# Reading a nanobody interface with a TNase-like protein

The starting design is a 125-residue nanobody that sits across helices and strands of a TNase-like domain-containing protein from unclassified Candidatus Gastranaerophilales. All structures and binding changes here are computational predictions, not experimental observations.

Target sequence: MKTKLLLCFFSLLFISQYAFCTPLLPVDFEYVVDGDTIQVNSNKSSYRVRLYGIDCFEAKQNNRSAKQAKYFNITEDQVVCKGIKAREILKDKIGQQQKLFLKVYSVDHYGRMIAEPYITDFLFFKTNLSKYMNKSGLCSTYVWKGMKTKN

Starting nanobody: EVQLQASGGGFVQPGGSLRLSCAASGYTFSRYRIGWFRQAPGKEREFVSAIIGRGLTTTYYADSVKGRFTISRDNSKNTVYLQMNSLRAEDTATYYCAPLNPYSTSVSSYPEDYWGQGTQVTVSS

A model of the two together, with the target as the first chain:
């Protein structure tokens, strides 16, 4: 049995370990930083959220955009253009919604929450924003080889 | 506010196919969330399928239609399509297309004037 996430409940009866009920942390959305980073508010405090499990093109010139440019054999301007497009795709998906739901995995050294954010599309249907951004072709489900020196 | 217009209904034998169209003015089509719903006589309106997003889209299907129906979007024609294959008698209903409200938790919470005119689909031998 792989890692058990949070069980929905374990109280009276021996309950099947096959069903996971992962508590999602409701937060107020503030803004998108880039294709894999958003800002949220919880209990009047603002938090940076790194989208778990993806690594998107950088939306501005920095050390990572230079590494991405070299890895993909493209210009750094082309990297930034792709990163801006990834940011806009995420902004369009969230739209004007005020609520997100976080599946939190950890907090990193800089105090960012590492999480999969969920958004309600309609009724009960939710989209995992990390998986959504992976489908854009502008993000990877894990670090591209040769670029990740650490995470 | 402009209603979405459903069309393409008709009579078909079981196992047959129909393609429904949901057309809107270009202004209304800029909305990213469009769904298909249906209502049989004497029953509540129920969700059928949805398409979310303009470029990178997400699609949803009710379990009863999954694998038989396909929703798609043509942004150049401001139209959403519902391709219905392997039709069954149970698919007989008036079909509606409408914008989706992400804050609603049930189809019944949509007000009645939210729906445009529907298109009748009748599946019988």
């Amino acid at each position: 049995m792989k890692t058990k996430l949070l069980l929905c409940f374990f109280s009276l009866l021996f309950i099947s370990q096959y069903a996971f009920c992962t508590p999602l942390l409701p937060v107020d959305f503030e803004y998108v930083v880039d294709g894999d980073t958003i800002q949220v508010n919880s209990n009047k405090s603002s938090y940076r959220v790194r989208l778990y499990g993806i690594d998107c093109f950088e939306a501005k010139q920095n050390n990572r955009s230079a590494k991405q440019a070299k890895y993909f054999n493209i210009t750094e301007d082309q990297v930034v253009c792709k990163g801006i497009k990834a940011r806009e795709i995420l902004k369009d998906k969230i739209g004007q919604q005020q609520k997100l739901f976080l599946k939190v995995y950890s907090v990193d050294h800089y105090g960012r929450m590492i999480a999969e954010p969920y958004i309600t599309d309609f009724l009960f249907f939710k989209t995992n924003l990390s998986k959504y951004m992976n489908k854009s072709g502008l993000c990877s489900t894990y670090v591209w080889k040769g670029m990740k020196t650490k995470n | 506010e402009v209603q979405l217009q459903a069309s393409g209904g008709g009579f078909v034998q079981p196992g047959g196919s129909l393609r429904l169209s949901c057309a809107a003015s270009g202004y209304t089509f800029s909305r990213y969330r469009i769904g298909w719903f249906r209502q049989a006589p004497g029953k509540e309106r129920e969700f059928v399928s949805a398409i979310i997003g303009r470029g990178l889209t997400t699609t949803y299907y009710a379990d009863s239609v999954k694998g038989r129906f396909t929703i798609s979007r043509d942004n150049s024609k401001n139209t959403v399509y519902l391709q219905m294959n392997s039709l069954r008698a149970e698919d007989t209903a008036t079909y509606y297309c409408a914008p989706l409200n992400p804050y609603s938790t049930s189809v019944s919470s949509y007000p009645e004037d939210y729906w445009g005119q529907g298109t009748q689909v009748t599946v019988s031998s």

Numbering runs sequentially along each chain, not by an antibody scheme. The binder's framework residues Phe47 and Tyr60, with Ala50 and Ile52 of CDR2 and Leu100 of CDR3, gather around target Phe122. Binder Arg33 and Tyr60 hydrogen-bond to target Asp121. On the helices, binder Arg54 pairs with target Asp92 and binder Leu56 rests on target Tyr132, while CDR3 reaches the target's loops at Gln97 and Leu123.

Each mutant is made from, and compared with, the best design so far: the incumbent.

## CDR2 and the target's helices

The first mutant combines p.Arg54Lys, p.Leu56Lys and p.Ser106Asn. Arg54 forms the salt bridge to target Asp92, Leu56 lies against target Tyr132, Lys135 and Ser136, and Ser106 grazes target Leu123. Applied to the incumbent, these mutations are predicted to disfavor binding strongly. No reliable pose emerges. Placing a charge where leucine packs may be costly, but the three effects cannot be separated.

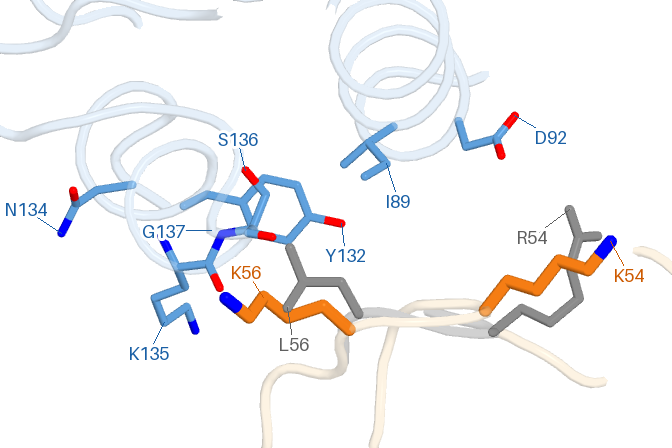
Mutations p.Leu56Lys and p.Arg54Lys laid onto the earlier pose near target Asp92, Tyr132 and Lys135, with old side chains gray, new ones orange and target residues blue. Dashes in these pictures mark polar contacts in a single prediction; the text follows the consensus of the predictions, so the two can differ.

Next, p.Gly55Ile changes a residue with no lasting target contact. Versus the incumbent, this mutant is predicted to be the stronger binder, and it takes over. Ile55 settles against target Glu88, Ile89 and Asp92, and its backbone hydrogen-bonds to Asp92. It probably covers a patch of helix that glycine leaves bare; even acidic residues offer carbon atoms for packing.

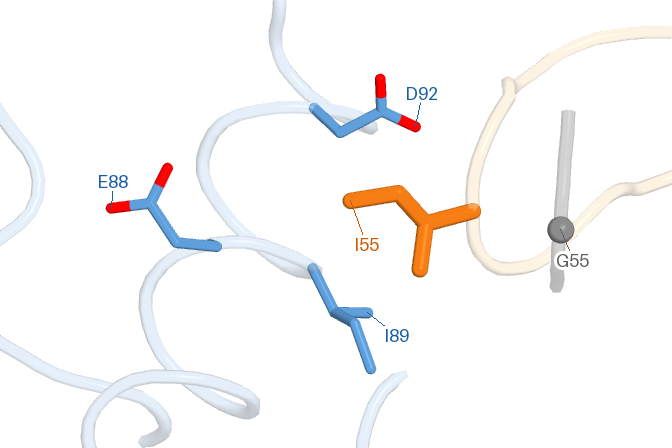
Mutation p.Gly55Ile beside target Glu88, Ile89 and Asp92.

With p.Ile55Gln, the side chain covering that patch becomes polar. The binder bearing it is expected to stick far less well than the incumbent. Gln55 only brushes target Lys85, Ile89 and Asp92, and the backbone hydrogen bond disappears. This suggests that the site rewards nonpolar shape more than bulk alone, and Ile55 stays.

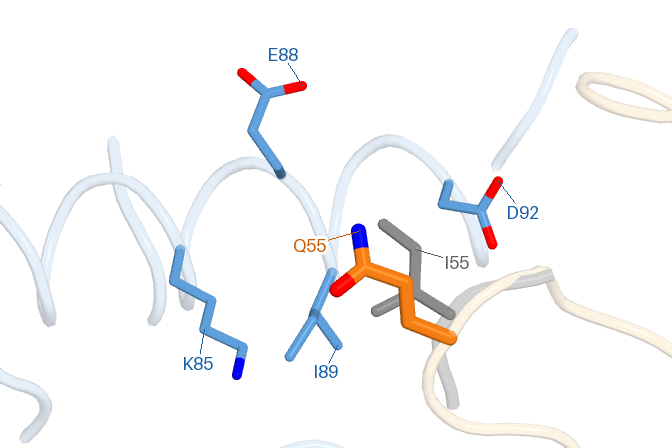
Mutation p.Ile55Gln with target Lys85, Glu88, Ile89 and Asp92.

## CDR1, CDR3 and the strand around target Phe122

Mutations p.Tyr32Phe, p.Arg33Ala and p.Ser106Asp come together. Arg33 hydrogen-bonds to the backbone of target Asp121, while Tyr32 and Ser106 skim target Asp92 and Leu123, respectively. Introducing the set sharply lowers predicted binding, and the mutant cannot be placed with confidence. Alanine cannot supply arginine's side-chain hydrogen bond, a plausible cause, though it is not tested alone.

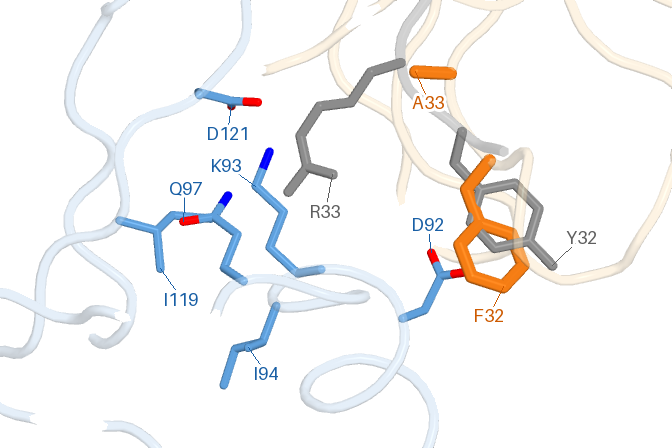
Mutations p.Arg33Ala and p.Tyr32Phe near target Asp92, Lys93, Gln97 and Asp121.

Another mutant carries p.Gly53Glu, p.Leu100Pro and p.Ser106Val. Gly53 just reaches target Asp92, Leu100 leans on target Phe122, and Ser106 lies at the edge of target Leu123. After these mutations, the binder is expected to hold much more loosely. Without a dependable pose, explanations remain guesses: glutamate may crowd or repel target Asp92, and proline may distort CDR3.

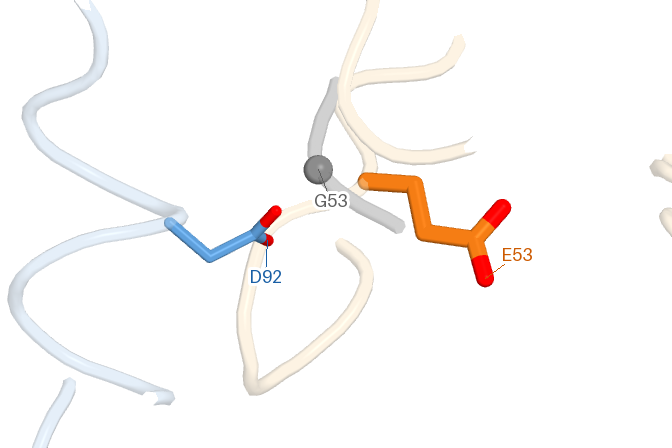
Mutation p.Gly53Glu laid onto the earlier pose beside target Asp92.

Now consider p.Thr57Pro, p.Ser104Tyr and p.Asp113Ser. Of the old residues, only Ser104 has a steady contact, a backbone-to-backbone hydrogen bond with target Leu123. Applied together, they favor binding in the model, and all three enter the incumbent. Tyr104 merely grazes target Leu123, and the other two still lack steady contacts. Elsewhere, binder Arg31 gains a hydrogen bond to target Gln96, and binder Arg33 bonds to the backbones of target Lys93 and Thr120. The benefit may come indirectly from reseated loops, with no single mutation identifiable as its source.

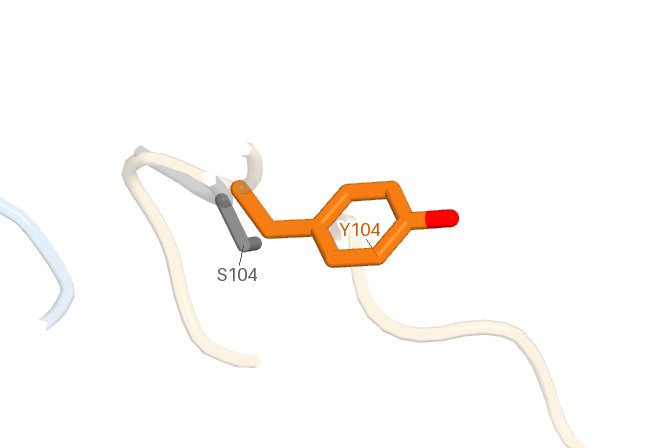
Mutation p.Ser104Tyr, with no target residue near enough to draw.

## CDR2 between the helices and the strand

The next set is p.Ile52Asp, p.Ile55Thr and p.Tyr104Thr. Ile52 rests on target Asp121 and Phe122, Ile55 covers its helical patch, and Tyr104 brushes target Leu123. Versus the incumbent, this mutant is computed to be much the weaker binder. Yet Asp52 forms a salt bridge with target Lys93, Thr55 hydrogen-bonds to target Asp92, and Thr104 restores the backbone bond to target Leu123. Polar groups must shed water to pair up, so these bonds probably fail to repay the lost packing.

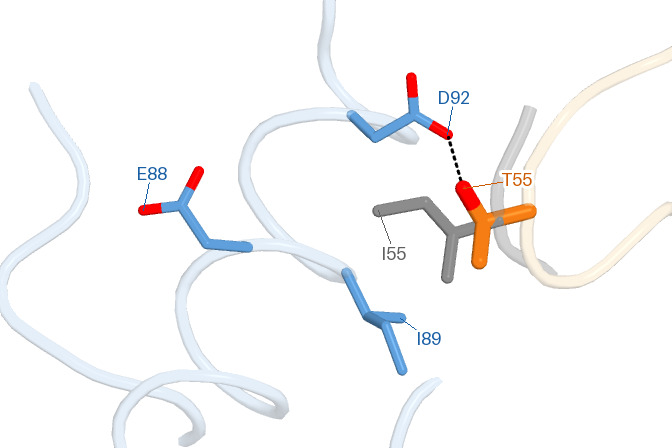
Mutation p.Ile55Thr against target Glu88, Ile89 and Asp92.

The pair p.Ile55Arg and p.Leu56Ile alters neighbors that share target Ile89. Leu56 also contacts target Ser136 and Tyr132, with a backbone hydrogen bond to the latter. The binder bearing both is predicted to stick far worse than the incumbent. Arg55 keeps target Ile89 and forms a salt bridge with Asp92, and Ile56 retains leucine's packing partners, but both positions lose their backbone hydrogen bonds. The new shapes may shift the loop out of register.

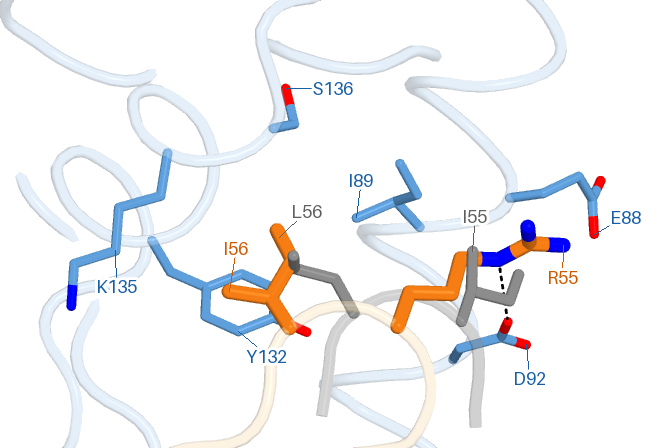
Mutations p.Leu56Ile and p.Ile55Arg among target Ile89, Asp92, Tyr132 and Ser136.

Next come p.Arg54Ser, p.Ile55Ser and p.Leu100Phe. Arg54 and Ile55 both make backbone hydrogen bonds to target Asp92, Ile55 adds its packing, and Leu100 meets target Phe122. Introducing the trio is expected to lower binding. The backbone bonds survive, Ser54 adds a hydrogen bond to target Asp92, and Phe100 spreads over target Gln97, Thr120 and Phe122. Lost packing at Ile55, and at binder Pro102, may outweigh these gains.

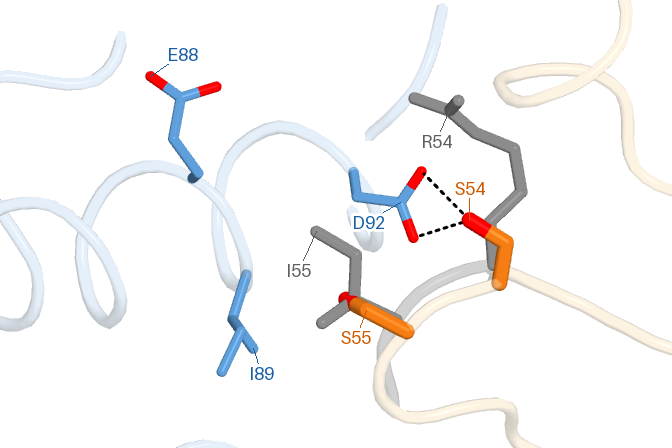
Mutations p.Ile55Ser and p.Arg54Ser beside target Glu88, Ile89 and Asp92.

Mutations p.Ile52Arg and p.Thr105Ile replace, respectively, a residue lying on target Asp121 and Phe122 and one hardly reaching target Leu123. After the exchange, modelled binding is far looser, and no trustworthy pose is found. A long, charged side chain may fit poorly at position 52, near target Lys93, although position 105 could also contribute.

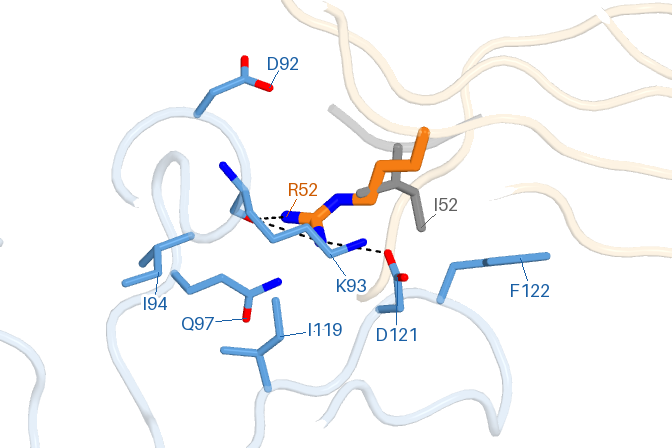
Mutation p.Ile52Arg near target Lys93, Asp121 and Phe122.

The set p.Ile52Leu, p.Ile55Val and p.Leu56Phe keeps nonpolar the residues facing target Phe122, Ile89 and Tyr132. Applied to the incumbent, it is predicted to disfavor binding. Leu52 keeps the same partners and Phe56 adds target Lys135, but Val55 loses target Glu88 and the backbone bond to Asp92. Binder Thr58 also loses a hydrogen bond to target Lys93. Exact shape seems to matter alongside hydrophobicity.

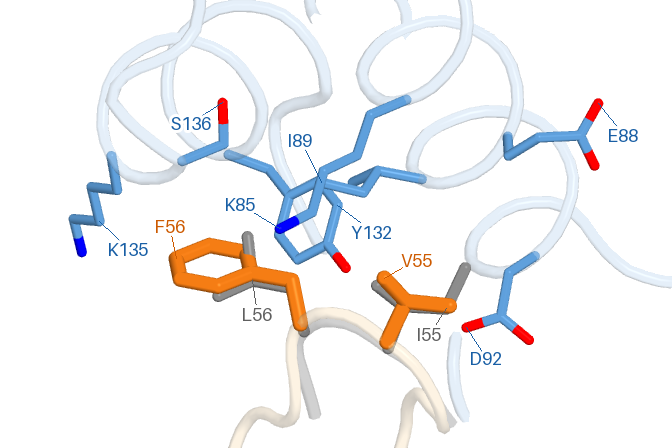
Mutations p.Leu56Phe and p.Ile55Val with target Glu88, Ile89, Asp92, Tyr132 and Lys135.

## The three CDRs around target Asp92, Gln97 and Phe122

Alone, p.Leu100Ala shortens a side chain resting on target Phe122. The mutant is predicted to be about as good a binder as the incumbent, which stays. Ala100 still meets target Phe122, and binder Phe47 gains contact with target Leu123 and Phe125, while some CDR1 contacts fade. Leucine's bulk appears dispensable.

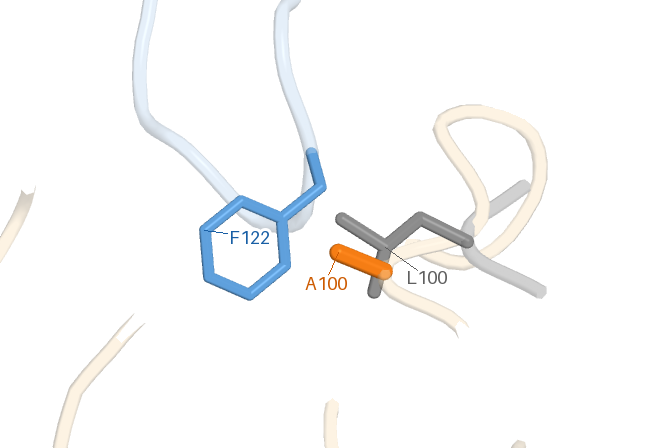
Mutation p.Leu100Ala next to target Phe122.

Nearby, p.Pro102Trp enlarges a residue lying against target Gln97 and Thr120. The binder bearing it is expected to stick about as well as the incumbent, and is not carried forward. Trp102 has the same partners, suggesting that this site has room for a large ring but little use for it.

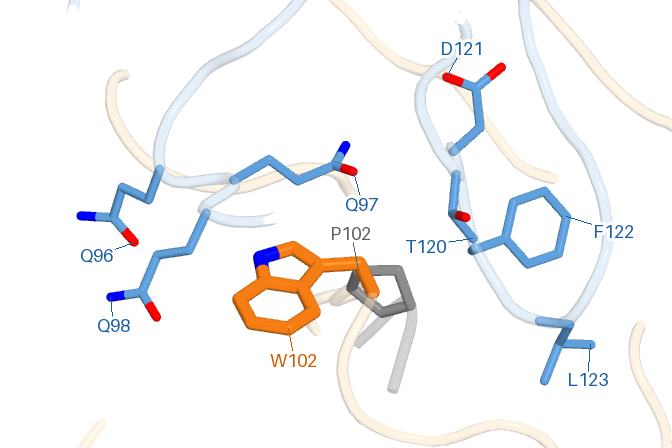
Mutation p.Pro102Trp near target Gln97, Thr120 and Phe122.

In CDR2, p.Gly53Tyr adds a ring where glycine only skims target Asp92. Introducing it greatly lowers computed binding. Tyr53 finds no steady partner, and binder Arg31 and Arg33 lose contacts with target Gln96, Lys93 and Gln97, despite gains around target Leu123. The loop may need glycine's small size or unusual backbone angles, which would also fit the earlier mutant containing Glu53.

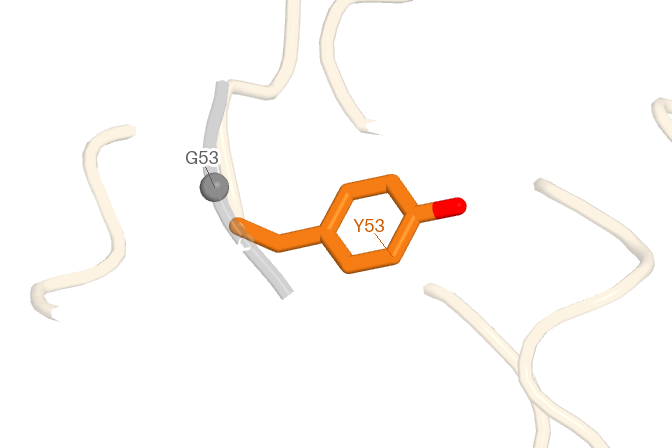
Mutation p.Gly53Tyr, with the old binder laid onto the new pose and no target residue close enough to draw.

In CDR1, p.Arg31Lys swaps the residue that hydrogen-bonds to target Gln96. After this mutation, the binder is predicted to bind much as before, and Arg31 is retained. Lys31 rests against target Gln96 without the hydrogen bond, so that bond probably contributes little.

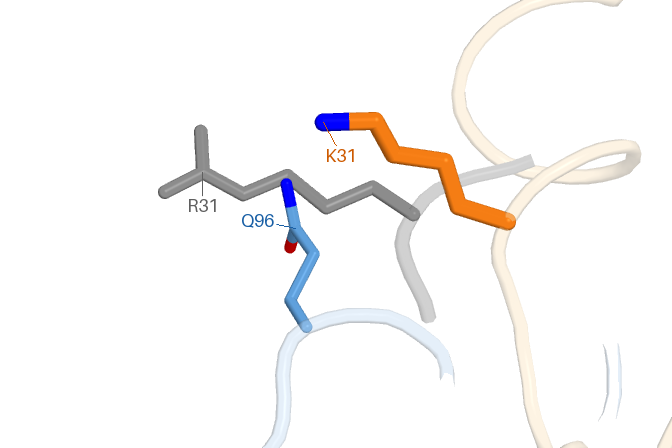
Mutation p.Arg31Lys beside target Gln96.

Mutations p.Leu100Gly and p.Pro102Gly remove CDR3 side chains, the former touching target Phe122 and the latter target Gln97 and Thr120. Applied to the incumbent, the pair is predicted to favor binding, and both are kept. The glycines scarcely reach those partners, and CDR1 gives up hydrogen bonds to target Gln96 and Thr120. However, binder Arg33 now lies against target Phe122, and binder Phe47 against target Leu123 and Phe125. A slimmer, more flexible CDR3 may let these neighbors settle closer, though neither glycine is tested alone.

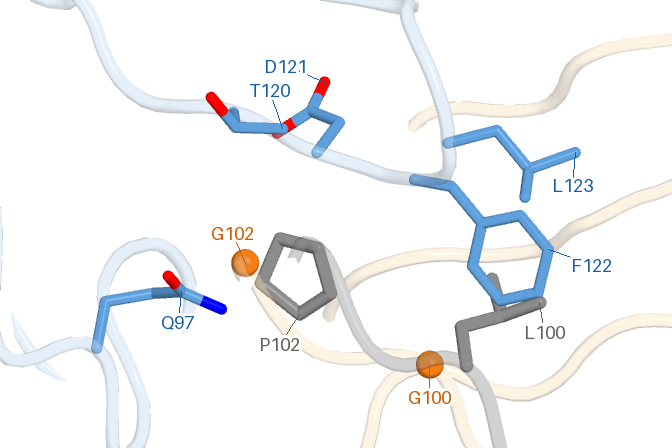
Mutations p.Pro102Gly and p.Leu100Gly with target Gln97, Thr120, Phe122 and Leu123.

## The whole interface

This last incumbent is the best design overall, predicted to bind far better than the start. It carries p.Gly55Ile, p.Thr57Pro, p.Leu100Gly, p.Pro102Gly, p.Ser104Tyr and p.Asp113Ser.

Final nanobody: EVQLQASGGGFVQPGGSLRLSCAASGYTFSRYRIGWFRQAPGKEREFVSAIIGRILPTTYYADSVKGRFTISRDNSKNTVYLQMNSLRAEDTATYYCAPGNGYYTSVSSYPESYWGQGTQVTVSS

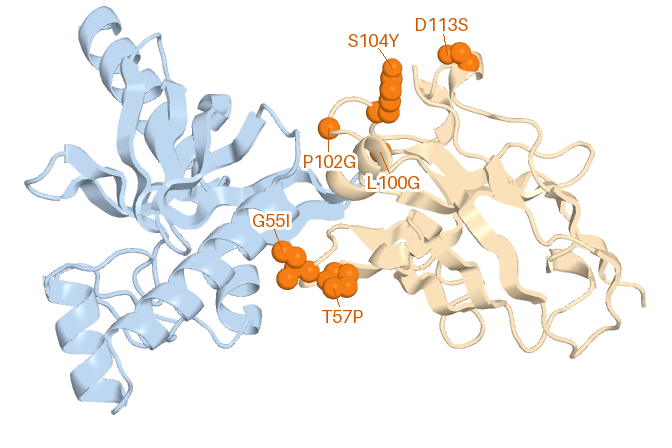
The final complex, with the target pale blue, the binder pale orange and side chains that differ from the start as orange spheres.

On the target's helices, the predictions favor closely fitted aliphatic side chains: binder Ile55 on target Glu88, Ile89 and Asp92, and binder Leu56 on target Ile89, Tyr132 and Ser136, each with a backbone hydrogen bond. Single mutations support Ile55 and Gly53 most directly. Alongside them, binder Arg54 offers a positive charge to target Asp92, and binder Thr58 a hydrogen bond to target Lys93.

Along target Asp121 to Phe125, the favored design presents an aromatic and aliphatic surface of Phe37, Phe47, Ala50, Ile52 and Tyr60, most of it never varied here. Binder Arg33 hydrogen-bonds to the target's backbone, and binder Tyr60 to target Asp121 and Thr127. Binder positions 100 and 102 need no bulk, and do best as a pair of glycines.

The predictions argue against large side chains at binder position 53 and polar ones at 55. Less certainly, because the mutations come in groups, they disfavor charge at 52 or 56 and removal of Arg33. Above all, they favor keeping CDR2's nonpolar fit and backbone hydrogen bonds over trading them for new polar side-chain contacts.